How can one small protein settle against a surface that mixes oily side chains with charges of both signs? Covering a hydrophobic patch is usually favorable, but covering a polar group strips away its water, and the binder has to offer something in return. That is the problem at this site on a histidine phosphatase family protein from Cytophagales.

The target sequence: MKTLYIIRHAKSSWSFEVSDRDRPLGIRGRRDAPRVGKHLSQTEPTPELMISSPASRALYTALLMGDEWGYPEDEIELSEKLYHTGPSEIINLIKEQSDEIQSIALFGHNPGLTDLVNHFSTDYLDNLPTAGVYCFTFKTDSWTKISENNASKKVFIAPKRLSKN

The starting design, a 68-residue minibinder with two helices: GLKEELEETLEAFQINLIEYNEIYFERAEVGKGDKKLNRQLKAIWKILKRLEKKLIRVYDLYQEELAQ

A model of the two together, with the target as the first chain:
């Protein structure tokens, strides 16, 4: 069985004159990411592999969530296939991974991540929110065989869906 | 004041994050076994964590000031 966490970067903001790749998280995003990561640490095992878009907002979301989730900050993989791409390129990236890896977390951008969720899901998702985590399990032993036919929704986590305790 | 401190903290954070990302890319090219790059990543990560805490604290104080 394979587990895939699809994670949209936390909310960006703050007007810097920087390239899109360097645009930082805003204050809300910086609070949301650790809060979601803490929830994941309490409810989900640490993923065996994190792959992030090289954009600063995605990598930093992965760093903040990983810090809470127990993932080493220096083991996040970077892939251009997560930077403003669609489901086809992202699925190819997933299928390239070793079958010894049982769980992957991907950090990227909309609309590509929302489209990826809808590729596997039986339920329509209008929008994967910032810092949102959508998780599938696949009834297969190989990443090359993941498809909508063996996918099951495991969890859907988002900042607005979490308890405010 | 607190607005200037917030802006300075944001700038310091952004400079360090850009450097962190650049080292991340270089490390991916040369290999994760490079001890110098690994040491640099760990050092900047500690700086980023410290700046993150400061940023949130200064932001909260500034919002409290505006609410008065």

All structures and outcomes here are computed rather than measured, with each swap's effect inferred from a predicted complex.

In the event of an I18Y swap on the binder's first helix, affinity is predicted to decrease. Isoleucine rests against the target's Asp22, and tyrosine does the same. The larger ring finds no new partner, though that alone doesn't explain the loss.

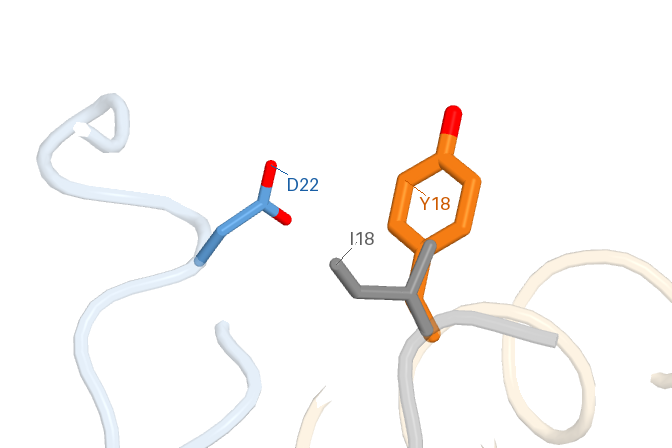
I18Y beside the target's Asp22, with the old side chain in gray, the new one in orange and the target in blue. Throughout, dashed lines are the polar contacts of just the one model drawn; the text goes by what most predictions agree on, which may be fewer bonds.

The variant combining L10W, Y20L and E52M is predicted to bind far worse. Originally, the binder's Leu10 touches the target's Trp14 and Phe16, its Tyr20 covers target Leu63, and its Glu52 engages target Arg30 and Tyr60. The variant cannot be placed reliably, and the blame cannot be divided among the swaps.

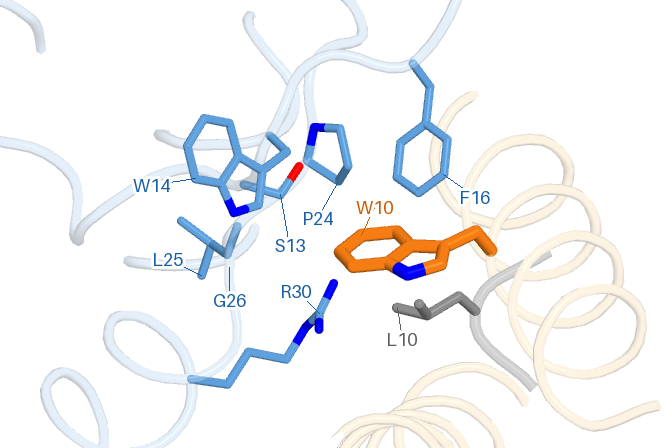
L10W among target residues including Trp14, Phe16, Pro24 and Arg30.

With E52W alone, on the second helix, the binder is expected to bind much less tightly. Glutamate forms a salt bridge with the target's Arg30 and a hydrogen bond with its Tyr60, while tryptophan yields no dependable arrangement. A bulky, neutral ring is probably a poor substitute for that carboxylate.

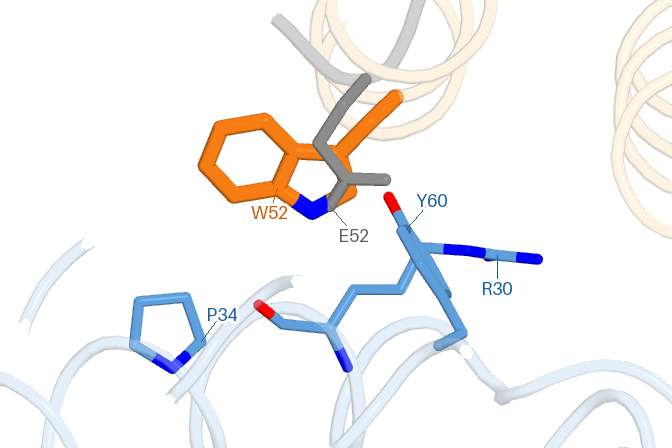
E52W with the target's Arg30, Pro34 and Tyr60.

Where K49A is made on the second helix, predicted affinity slips. Lysine only grazes the target's Asp67, yet with alanine the binder's placement becomes uncertain. Opposite charges attract even without close contact, which may be what is lost.

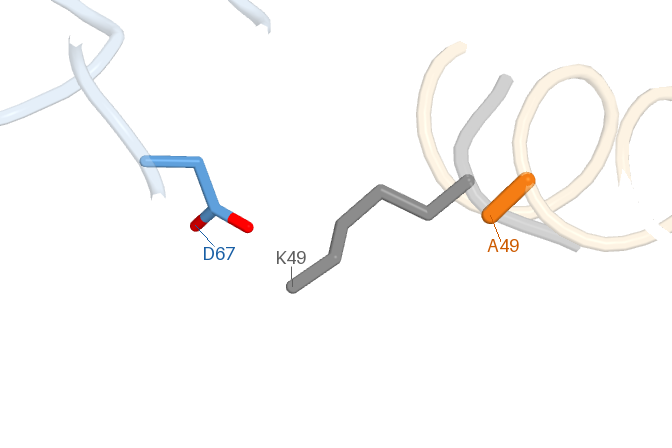
K49A near the target's Asp67.

In the event of K32R, in the loop between the helices, modelled affinity stays about the same. Lysine forms salt bridges with the target's Glu75 and Glu77, whereas arginine leans on Glu75 and hydrogen bonds to its backbone. The trade looks even, and lysine stays.

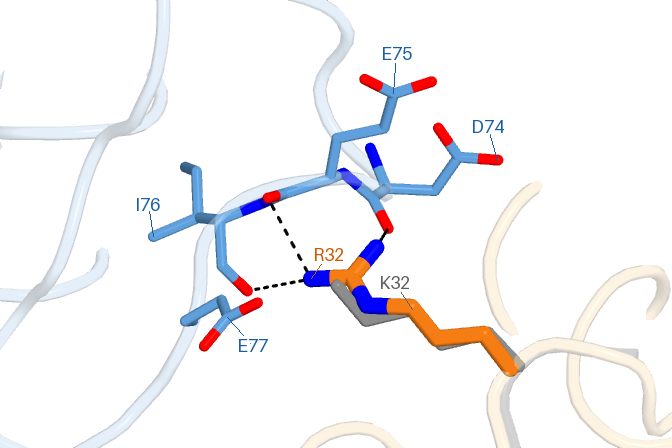
K32R alongside the target's Asp74, Glu75, Ile76 and Glu77.

The G1S variant binds about equally well, by prediction. Neither residue at the binder's tip holds a lasting contact with the target, and the swap is not kept.

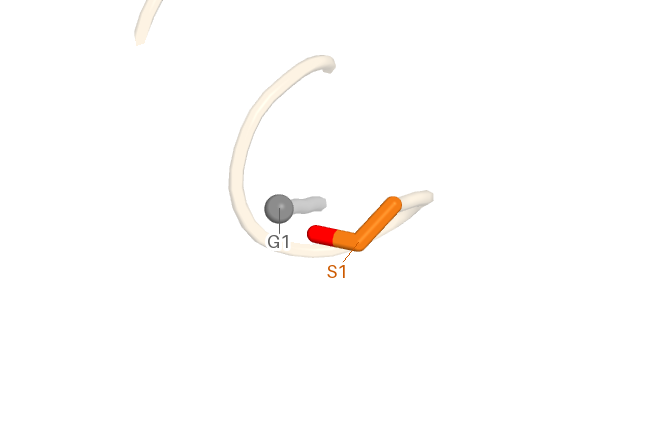
G1S, with no target residue close enough to draw.

With L48S, on the second helix, the binder is expected to bind far less tightly. Leucine only brushes the target's Tyr60, so direct contact hardly explains why serine leaves no trustworthy complex. Leucine favors helices and may help hold the binder in shape.

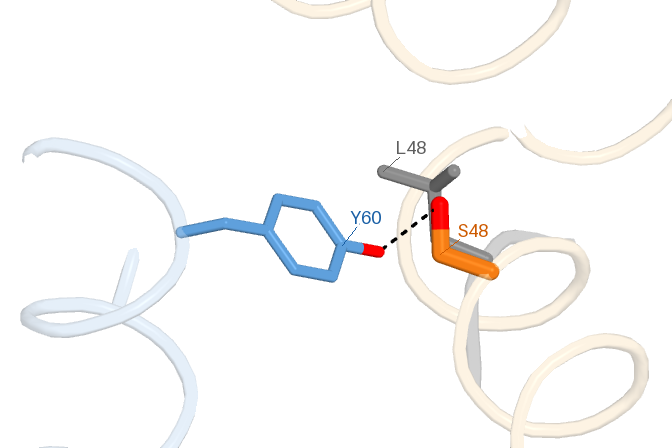
L48S next to the target's Tyr60.

Where Y20E is made on the first helix, computed affinity falls steeply. Tyrosine lies against the target's Leu63, and the glutamate variant has no clear placement. A negative charge probably suits neither that oily side chain nor the target's nearby Glu73.

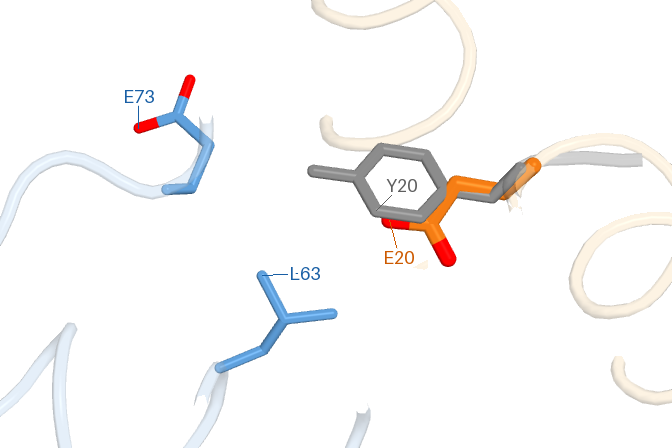
Y20E laid onto the earlier design's pose, with the target's Leu63 and Glu73.

In the event of L17Q, midway along the first helix, affinity is predicted to increase greatly. Leucine sits against the target's Ser56 and Tyr60, and glutamine keeps the Tyr60 contact, while the binder's Ile18 loses touch with target Asp22. These changes don't explain the gain, but an amide plausibly suits such polar surroundings better than a hydrocarbon does. This variant replaces the start as the best design so far.

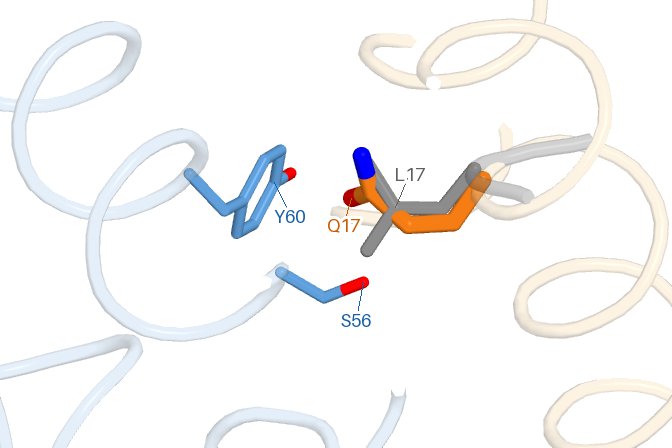
L17Q with the target's Ser56 and Tyr60.

The variant adding N21S, E22R and F25R, all on the first helix, is predicted to bind better. Serine keeps asparagine's hydrogen bond to the target's Ser56 and also nestles against it. The binder's Arg22 forms a salt bridge with target Asp22, where glutamate had no stable partner. Its Arg25 reaches the same aspartate, retains phenylalanine's contacts with target Pro54 and Leu78, and hydrogen bonds to the Pro54 backbone.

Better charge matching is a likely reason, though no single swap can take the credit. All three are carried forward.

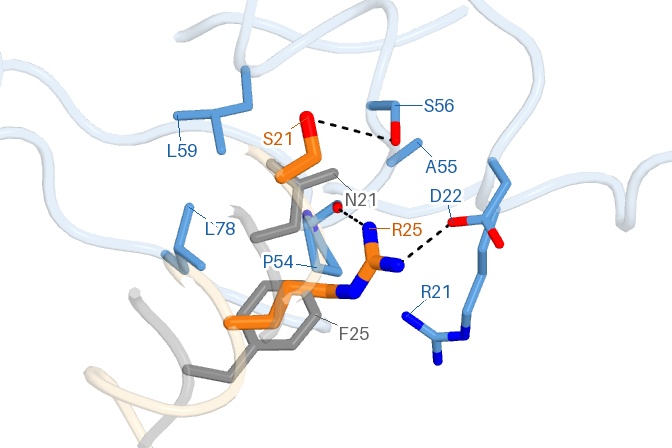
F25R and N21S among target residues including Asp22, Pro54, Ser56 and Leu78.

With R22K, the binder is expected to bind less tightly than this new best design. Lysine preserves the salt bridge to the target's Asp22, while the binder's Gln14 loses a hydrogen bond to the backbone of target Ser13. Arginine's broad, flat tip may pair better with a carboxylate, but the contacts leave the cause open.

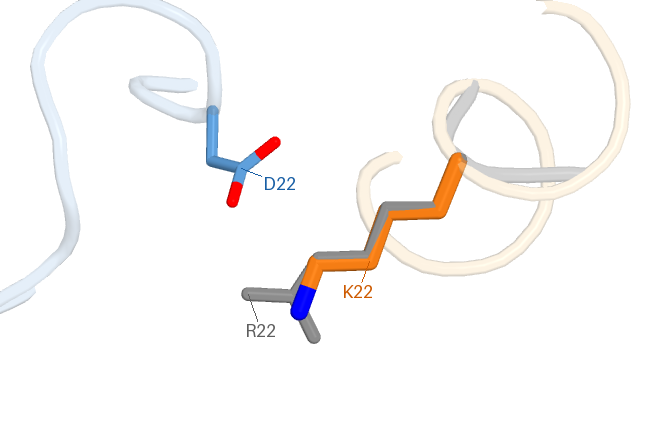
R22K beside the target's Asp22.

Where K32E is made, modelled affinity drops. The loop lysine pairs with the target's Glu77, whereas glutamate finds nothing to hold. It is probably repelled by this acidic stretch, and new hydrogen bonds from the binder's Gln17 do not make up the difference.

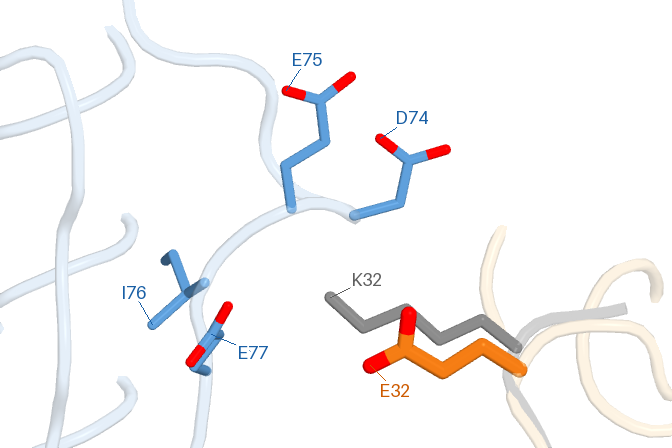
K32E with the target's Asp74, Glu75, Ile76 and Glu77.

In the event of K49Y, affinity is predicted to decrease sharply. In the best design so far, this lysine forms a salt bridge with the target's Asp67, which tyrosine scarcely reaches. Together with the alanine variant, this suggests that the positive charge matters.

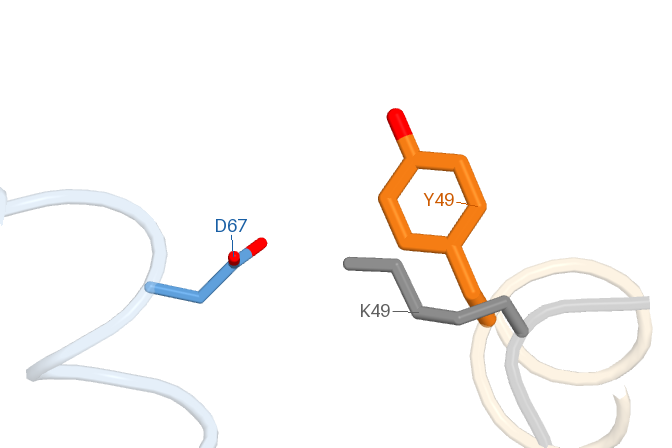
K49Y near the target's Asp67.

The L48E variant binds worse, according to the prediction. Like leucine, glutamate rests on the target's Tyr60, and it adds a hydrogen bond there and a salt bridge to target Arg30. As with serine, the cost may lie in giving up a hydrophobic residue, and the new bonds may not repay the price of partly burying a charge.

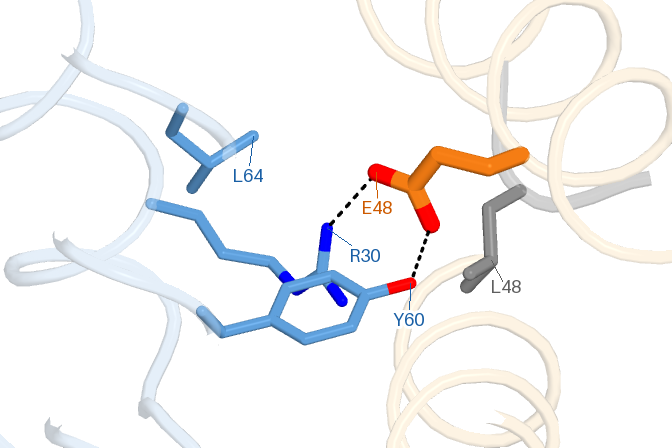
L48E with the target's Arg30, Tyr60 and Leu64.

With Y59F, late in the second helix, the binder is expected to bind less tightly. Both rings touch the target's Ile27, and phenylalanine also meets its Arg31. The contacts don't reveal why removing the hydroxyl hurts.

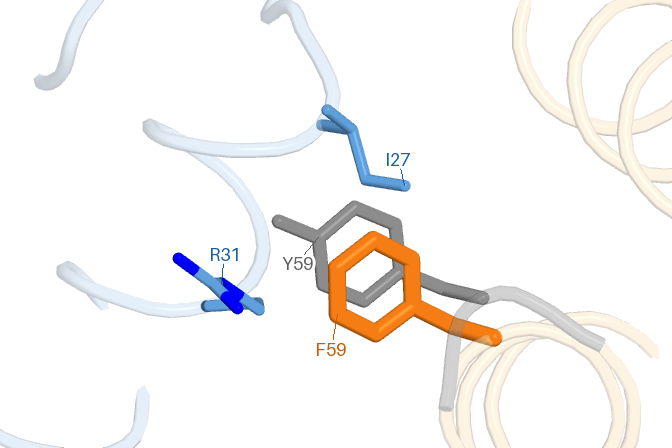
Y59F beside the target's Ile27 and Arg31.

Where F13A is made on the first helix, predicted affinity climbs. Phenylalanine lies against the target's Arg30 and Tyr60, while alanine just skims Arg30. Meanwhile, the binder's Gln17 gains hydrogen bonds to target Arg30 and to both the side chain and backbone of target Ser56. Removing the ring may give glutamine, one helical turn away, room to settle. The swap is kept.

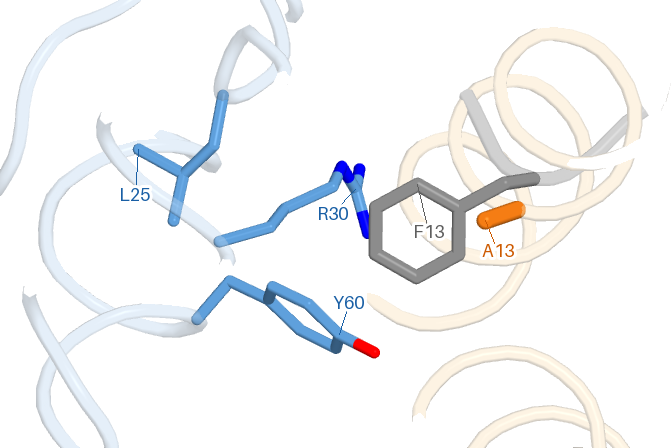
F13A with the target's Leu25, Arg30 and Tyr60.

The best design overall carries F13A, L17Q, N21S, E22R and F25R, and is predicted to bind far more tightly than the start.

Its sequence: GLKEELEETLEAAQINQIEYSRIYRERAEVGKGDKKLNRQLKAIWKILKRLEKKLIRVYDLYQEELAQ

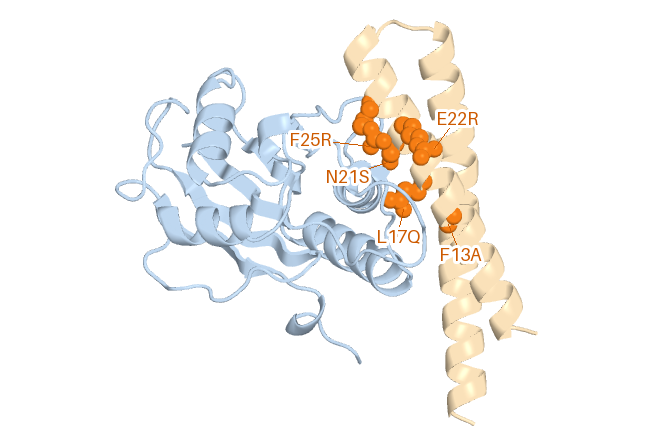
The final complex, with the target in pale blue, the binder in pale orange and the side chains that differ from the start as orange spheres.

For this target, the predictions favor a polar center on the binder's first helix: glutamine at 17, facing the target's Ser56 and Arg30, with a small residue at 13. They also favor serine at 21 and arginines at 22 and 25 as a set, with both arginines reaching target Asp22. Around that center, the binder's Tyr20 covers target Leu63, and its Gln14, Tyr24 and Trp45 make broad contacts, though no swap tests those three.

Elsewhere on the binder, the predictions favor positive charges at 32 and 49, opposite the target's Glu77 and Asp67, and glutamate at 52, opposite its Arg30 and Tyr60. The binder's Leu48 and Tyr59 are best retained. The things to avoid are acids at 20 and 32, polar residues at 48, lysine in place of arginine at 22, and large rings at 18, 49 and 52.